Mutating a minibinder against a SUKH-3 domain-containing protein

The target is a SUKH-3 domain-containing protein from Clostridiaceae.

Target sequence: MNIPNKVIECLTKSGWYSSRNIDISNYEEAYKSEGYKISETIIEFLKKFGGLDIIIPAFRRPECTDKVYIDPIRAINGIYRGNVLEYEERVGKSVVVIGETQNEQLVLIMDENGEVYAAFDNYLAKLGNNIYEALDTFCESKQPIEM

Starting binder sequence: SDEELDEAIDEFRKIARIFIKILFKPGADEDLIEAVRMAKDVLRAKPKNRKEAREKLEEAVDFMEEVVEKYGDDPEVRDDLAEIRELIREIRSR

Modelled complex:
Amino acid sequence: MNIPNKVIECLTKSGWYSSRNIDISNYEEAYKSEGYKISETIIEFLKKFGGLDIIIPAFRRPECTDKVYIDPIRAINGIYRGNVLEYEERVGKSVVVIGETQNEQLVLIMDENGEVYAAFDNYLAKLGNNIYEALDTFCESKQPIEM
Amino acid sequence: SDEELDEAIDEFRKIARIFIKILFKPGADEDLIEAVRMAKDVLRAKPKNRKEAREKLEEAVDFMEEVVEKYGDDPEVRDDLAEIRELIREIRSR
């Protein structure tokens, strides 16, 4: 897996390291309580990324930044389960909420295979096939694939 | 009427999608993010009555028009802004 250097820089500055492995039992309990199904891919992701505030470039002026927070408990509390079920139907796979970005206006969701999407109301767009590609979409100001 | 408010909300939803698309273009700033936040508030609201619903909608639309005026000369978003202006006019006519 080739991870862009810009993405590694953003992650490292935010406290990520490649052997990171946190206890995610609270996340698993929260997902279970809300009826979410989590895959092994999502579990492995959360052990590496859970609890991080990742500083990324904004899509705005170059001197501006935004944050991607990864925290399932915050994300669950910030969205109606019914909205997520509608996203799940459009994705065609089981999904969970993992965080938010764009000053907490866009929710981040991850499917059972680790693919990442941004969502708001009936807007849904794919950011990447994994968290690294999704972060690169922000870091390189790429256009997401609207669904 | 209830039908006119529902139609206004549907038109407002279209505005919100256009603002979301603009978020991913160069030049988006804090006012654009605030417009999206206000859209989120309107679309997720559970107002107790139609008056409250209409007031929240009108407040958001007024702010969104201010944002549209700020970006008015930007060729990257000119067509998007024209569509937003038309939708604002339709909402206000209801």
């Amino acid at each position: 897996m080739n991870i862009p250097n810009k993405v590694i820089e953003c992650l490292t500055k935010s406290g990520w390291y490649s052997s990171r492995n946190i206890d995610i039992s609270n996340y698993e309990e929260a997902y279970k309580s809300e009826g979410y199904k989590i895959s092994e891919t999502i579990i492995e992701f959360l052990k590496k990324f859970g609890g991080l505030d990742i500083i990324i470039p904004a899509f705005r002026r170059p001197e501006c930044t935004d944050k991607v927070y990864i925290d399932p408990i915050r994300a669950i509390n910030g969205i109606y389960r019914g909205n997520v079920l509608e996203y799940e139907e459009r994705v065609g796979k089981s999904v969970v909420v993992i965080g938010e970005t764009q000053n907490e206006q866009l929710v981040l969701i991850m499917d059972e295979n680790g693919e990442v999407y941004a969502a708001f109301d009936n807007y849904l767009a794919k950011l990447g096939n994994n968290i690294y590609e999704a972060l690169d979409t922000f870091c390189e100001s790429k256009q997401p694939i609207e669904m | 009427s209830d039908e006119e408010l529902d139609e206004a909300i549907d038109e407002f939803r279209k505005i919100a999608r256009i603002f979301i698309k603009i978020l991913f273009k160069p030049g988006a700033d804090e006012d654009l993010i605030e417009a999206v936040r206000m859209a989120k508030d309107v679309l997720r609201a559970k107002p107790k009555n139609r008056k409250e619903a209409r007031e929240k909608l009108e407040e958001a639309v007024d702010f969104m028009e201010e944002v549209v005026e700020k970006y008015g000369d930007d060729p990257e978003v000119r067509d998007d802004l024209a569509e937003i202006r038309e939708l604002i006019r339709e909402i206000r006519s209801r």

All structures and binding outcomes here are computed predictions, not measurements.

Step 1. With R to G at position 13, the binder is predicted to bind far worse than the parent sequence. R13 sits on the binder's first helix, where it lies against target D121 and forms a salt bridge with it. Glycine can do neither, and the model no longer places the binder with confidence. Glycine also tends to destabilize helices, so the cost may come from the fold as well as the missing charge pair. The parent sequence stays.

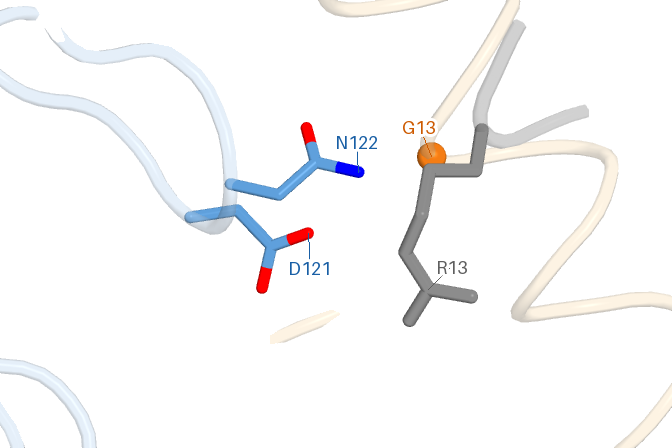
R to G at position 13 near target D121 and N122, with the old side chain in gray, the new one in orange and target residues in blue. Each close-up shows one of several predicted models, with close polar atoms joined by dashes; a bond that most other predictions lack is treated as absent in the text.

Step 2. Introduce R to K at position 17, R to H at position 37, K to P at position 40 and L to I at position 43, and you get a steep decline in predicted binding. In the parent, R17 hydrogen-bonds to target N122, rests on Y123 and pairs with E146. On the second helix, binder R37 touches target Q105, binder K40 pairs with target E100, and binder L43 lies against target F120 and D121. The variant has no reliable docked arrangement. A proline within a helix is an obvious suspect, but four simultaneous mutations can't be separated. None is kept.

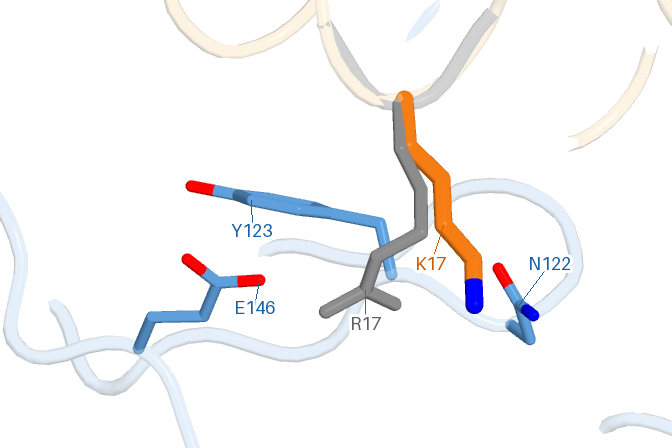
R to K at position 17, with the variant laid onto the earlier design's pose beside target N122, Y123 and E146.

Step 3. Changing I to M at position 20 destabilizes the modelled complex. I20, on the first helix, sits against a hydrophobic patch made of target L106, F120 and Y123. Methionine reaches the same residues, and binder K25 even gains a hydrogen bond to the backbone of target R60, so the contacts don't explain the drop. Possibly a long, flexible chain fits this patch less well than a compact, branched one. Isoleucine stays.

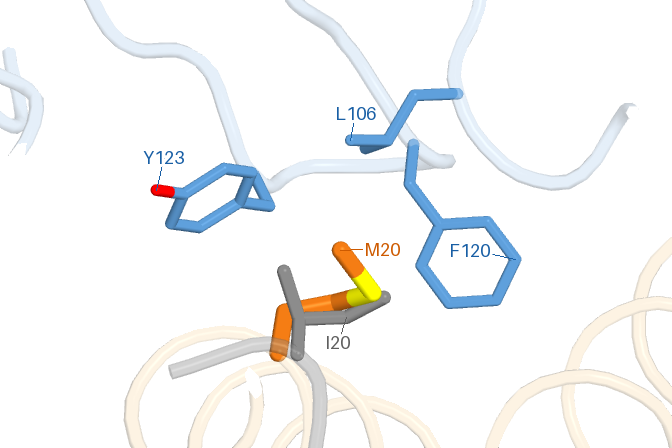
I to M at position 20 beside target L106, F120 and Y123.

Step 4. Putting F to V at position 24 into the binder weakens predicted binding sharply. F24, near the end of the first helix, nestles among target F59, L106, Y123 and P144 and hydrogen-bonds through the backbone with Q143. With valine there, no convincing complex emerges. Valine is hydrophobic too, but probably much too short to span a site that suits a broad aromatic ring. The mutation is dropped.

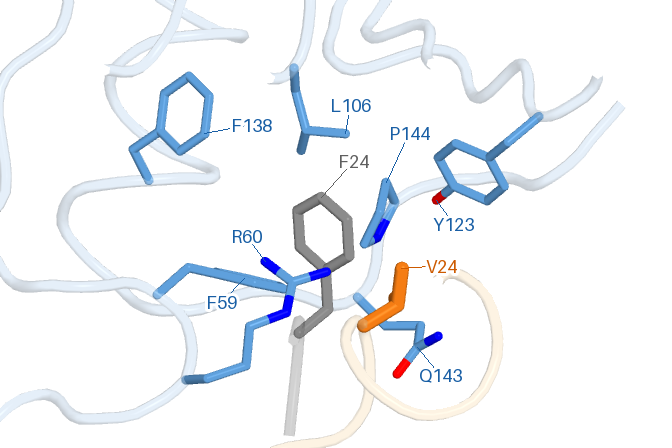
F to V at position 24 among target F59, L106, Y123, Q143 and P144.

Step 5. For the binder carrying F to S at position 24, the predicted association is strongly disfavored relative to the parent sequence. Again the model can't settle on a binding mode. Serine is small and polar, and offers little to the nonpolar surfaces of target F59, L106, Y123 and P144. Together with the valine result, this suggests that the ring anchors the interface, and F24 stays.

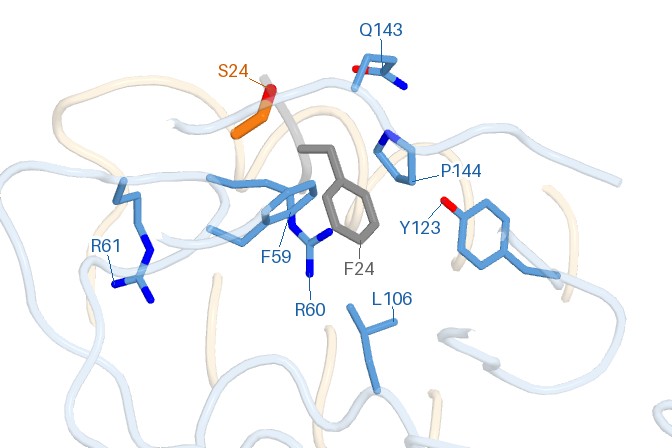
F to S at position 24 with target F59, L106, Y123 and P144 around it.

Step 6. This binder carries A to V at position 16, F to A at position 24, A to G at position 28 and D to K at position 29, and it is predicted to fall far short of the parent sequence. In the parent, A16 only grazes target F120, while A28 and D29, in the loop after the first helix, brush target R61. The variant can't be placed confidently. Given steps 4 and 5, losing the F24 ring could be enough to explain that, which leaves us knowing little about the other three mutations. All four are discarded.

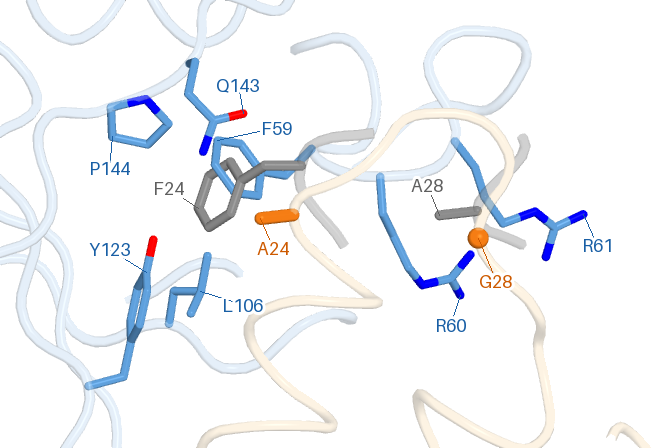
F to A at position 24 and A to G at position 28, with target F59, R60, R61, L106 and Y123.

Step 7. Make the mutation K to R at position 21 and predicted binding improves. Both side chains form a salt bridge from the first helix to target E146, and the only other difference is that binder K46 leaves target Y80. The contacts therefore show no clear cause, although arginine's flat guanidinium group may engage a carboxylate better than lysine's single amine. This variant becomes the parent sequence.

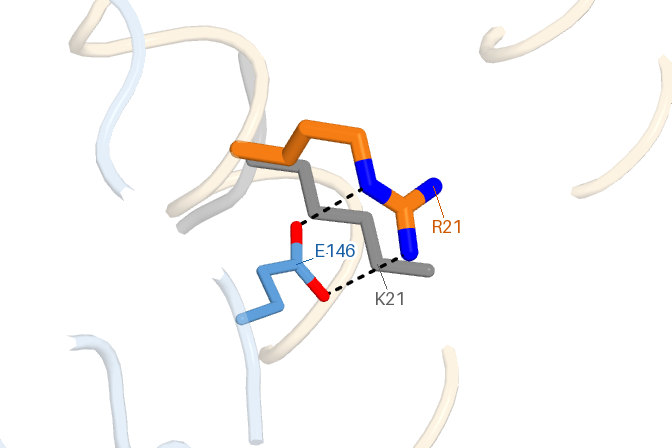
K to R at position 21 next to target E146.

Step 8. Going from A to N at position 39 makes the predicted complex less stable. A39, on the second helix, lies against the ring of target F120, and so does the asparagine. Binder F24 adds a backbone hydrogen bond with target R60, evidently without making up the difference. A polar amide pressed against an aromatic face probably gives up water for little in return, and asparagine is a poorer helix former. Alanine stays.

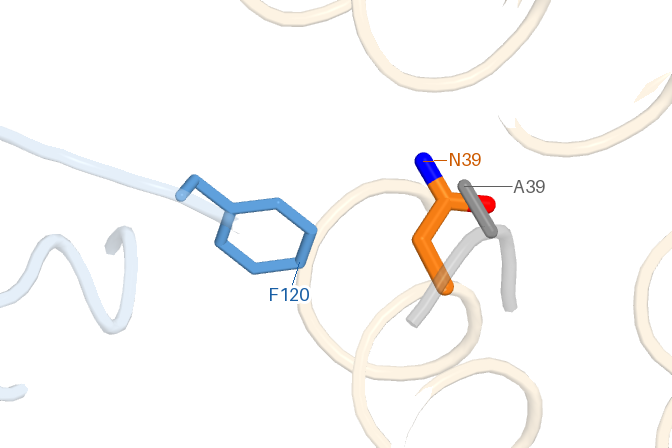
A to N at position 39 beside target F120.

Step 9. Swapping I to V at position 20 greatly strengthens predicted binding. Valine touches target L106, F120 and Y123, just as isoleucine does, so the gain isn't explained by new partners. Set beside the methionine of step 3, it suggests limited room: a branched side chain one carbon smaller may let the helix seat more comfortably. V20 joins R21 in the parent sequence.

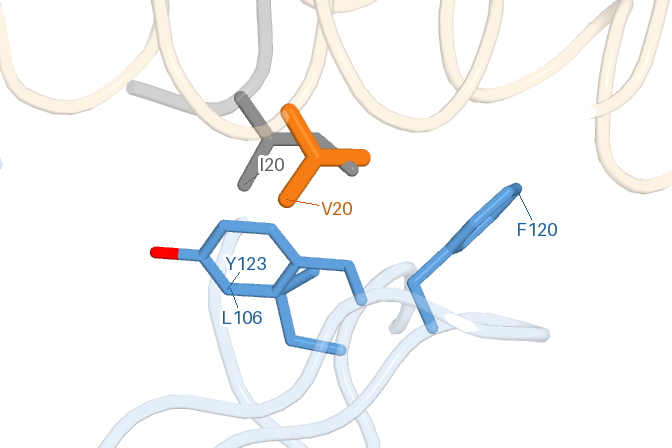
I to V at position 20 against target L106, F120 and Y123.

Step 10. With A to L at position 28, the modelled association is about on par with the parent sequence. This loop residue goes from skimming target R61 to making a backbone hydrogen bond with it. Meanwhile binder P26 loses contact with target R60, and binder K40 loses its salt bridge to target E100. The gain and losses may cancel, and alanine is retained.

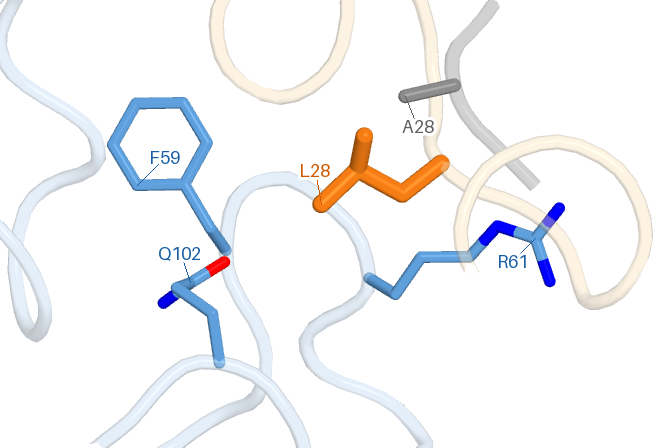
A to L at position 28 near target F59, R61 and Q102.

Step 11. The binder with P to I at position 26, V to L at position 36, K to R at position 40 and P to D at position 47 is predicted to outperform the parent sequence. P26 rests on target R60, whereas I26 only brushes R60 and R61. L36 keeps valine's contact with target F120 but not with Q105. R40 still pairs with target E100 and lies on F120, without lysine's hydrogen bond to the E104 backbone. Position 47 has no lasting contact either way.

Elsewhere, binder R21 settles against target E146, and target R60 gains a backbone hydrogen bond with binder K25 and a salt bridge with binder E76. Binder R17 loses hydrogen bonds to the backbone of target N122 and M147, and binder E30 lets go of target R61. Replacing the prolines may let the backbone adjust, but no single mutation can be credited. All four enter the parent sequence.

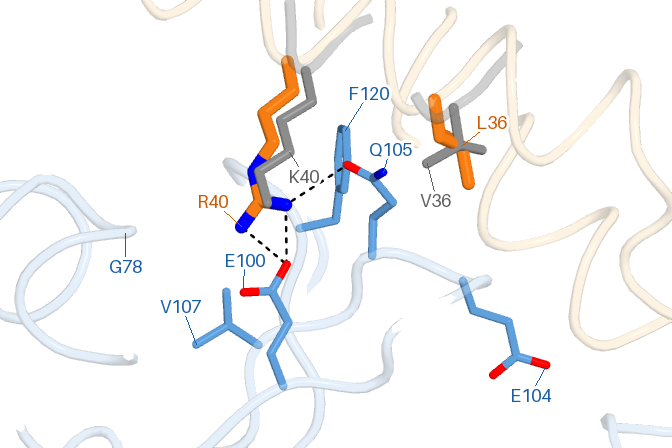
K to R at position 40 and V to L at position 36, with target E100, E104, Q105 and F120.

Step 12. Combine G to F at position 27, A to K at position 28, D to W at position 29 and L to G at position 43, and predicted binding declines steeply. F27 finds contacts with target A58, R61 and D66, where glycine had only glancing ones. However, K28 lacks the backbone hydrogen bond that A28 now makes with target R61, and W29 gives up aspartate's salt bridge to that same arginine. G43 loses leucine's contact with target D121 and puts a glycine in the second helix. These losses plausibly outweigh the gains, and the set is dropped.

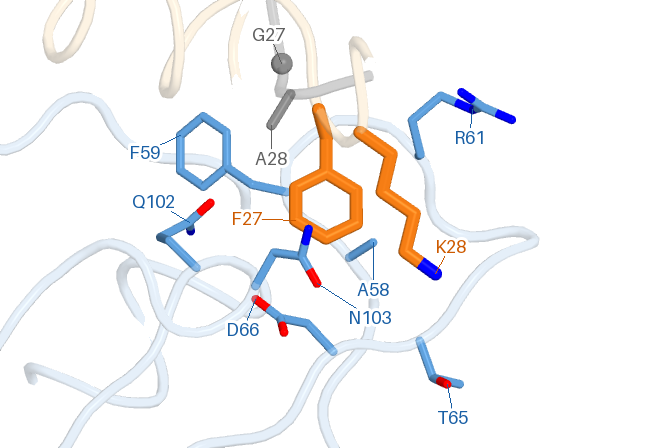
G to F at position 27 and A to K at position 28, near target A58, R61, T65, D66 and N103.

Step 13. Trying A to L at position 28 on the current parent leaves the predicted stability of the complex about unchanged. Leucine keeps the backbone hydrogen bond with target R61, adds a main-chain one with F59, and rests against A58, N103 and E104. Binder R17 also regains its bond to the target M147 backbone. More contacts need not mean a better design, and these don't explain the tie. A28 remains.

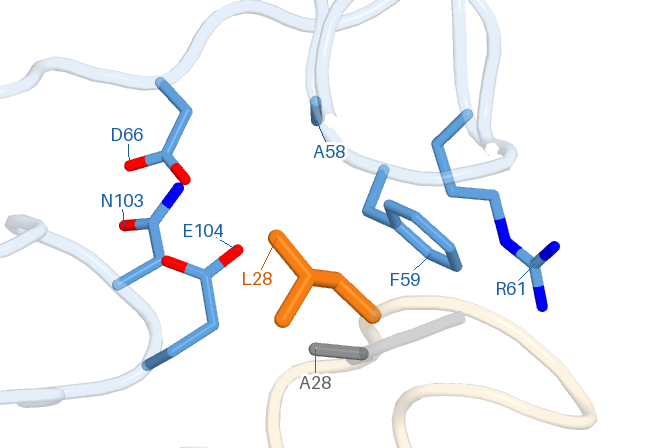
A to L at position 28 with target A58, F59, R61, N103 and E104.

Step 14. Together, L to K at position 23, A to G at position 28, L to V at position 36 and R to F at position 40 weaken predicted binding by a wide margin. L23, on the first helix, lies against target E104, while K23 hydrogen-bonds to Q102 and Q105 instead. G28 loses the bond with target R61, and V36 trades target F120 for Q105. F40 touches target Q105 and F120 but cannot pair with E100. Binder F24 also loses target Y123, and binder R21 no longer lies against target E146. This looks like a shift of the binder that disturbs its main contacts, though the responsible mutation is unclear. The parent sequence is unchanged.

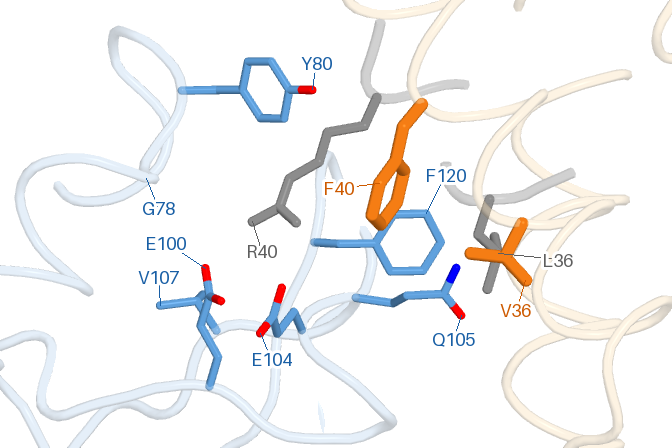
R to F at position 40 and L to V at position 36, with target E100, Q105 and F120.

Step 15. With R to K at position 13, F to M at position 24, K to M at position 25 and L to Y at position 36, the predicted association is much less favorable than the parent's. K13 still touches target D121, but without the salt bridge. M24 keeps target F59 and P144 while losing L106, Y123 and the bond with Q143. M25 retains the backbone hydrogen bond with target R60, although binder E76 no longer pairs with that arginine. Y36 reaches beyond target F120 to E104, Q105 and L106, including hydrogen bonds to the backbone of the first two. The losses at 13 and 24 fit the earlier single mutations and are the likeliest causes, though neither is isolated here. Nothing is kept.

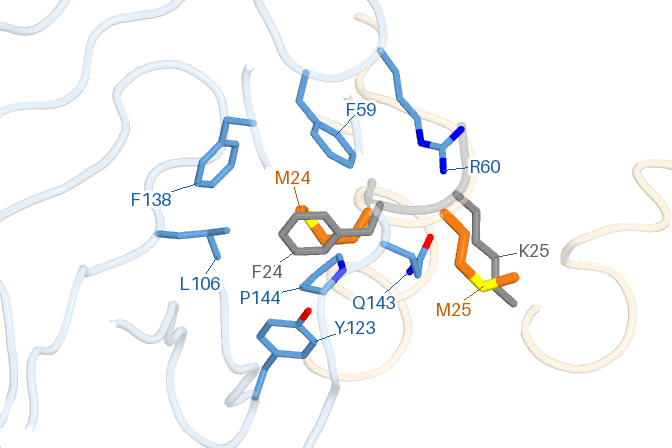
F to M at position 24 and K to M at position 25, with target F59, R60, L106, Y123 and P144.

Step 16. A binder carrying E to A at position 58 roughly matches the parent sequence in predicted binding. The position is on the third helix, and neither residue makes a persistent contact with the target, so little change is unsurprising. Glutamate stays.

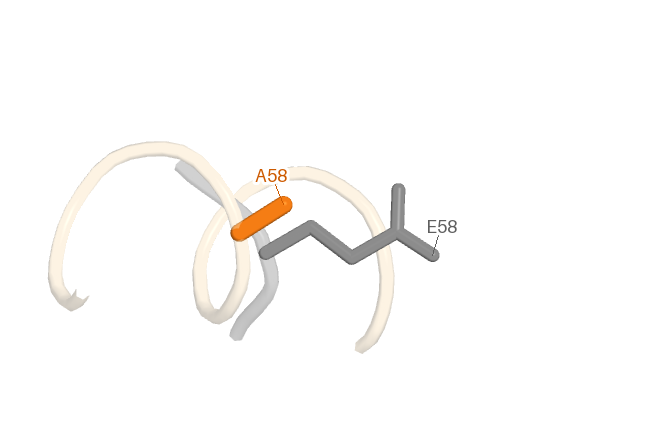
E to A at position 58, with no target residue close enough to be drawn.

The best design overall is the one from step 11, which carries V20, R21, I26, L36, R40 and D47. Its interface is modelled with confidence, and it is predicted to bind far better than the starting binder.

Final sequence: SDEELDEAIDEFRKIARIFVRILFKIGADEDLIEALRMARDVLRAKDKNRKEAREKLEEAVDFMEEVVEKYGDDPEVRDDLAEIRELIREIRSR

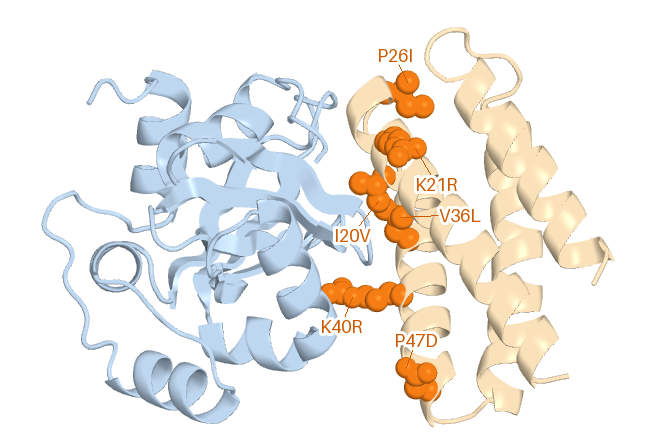
The whole final complex, with the target in pale blue, the binder in pale orange and the side chains that differ from the start as orange spheres.

What the predictions favor against this target is a closely fitted hydrophobic center, supplied by the binder's first two helices. Position 24 needs a large ring, phenylalanine here, among target F59, L106, Y123 and P144. Position 20 does best with a compact branched residue against target F120 and Y123, valine ranking above isoleucine and methionine below it. Target F120 is also covered by binder L36 and A39, with alanine preferred to asparagine at 39.

Around that center, the predictions favor complementary charges: binder R13, R21 and R40 meet target D121, E146 and E100, while binder D29 and E76 meet target R61 and R60. Of these, only positions 13 and 21 are mutated alone, and arginine is preferred in both cases. Positions 28 and 58 tolerate leucine and alanine, respectively, without predicted gain. Avoid shrinking F24, lengthening the side chain at 20, or putting a polar one at 39. Be wary too of glycine or proline within the contacting helices, and of trading salt bridges for bulk, though most of that evidence comes from combined mutations.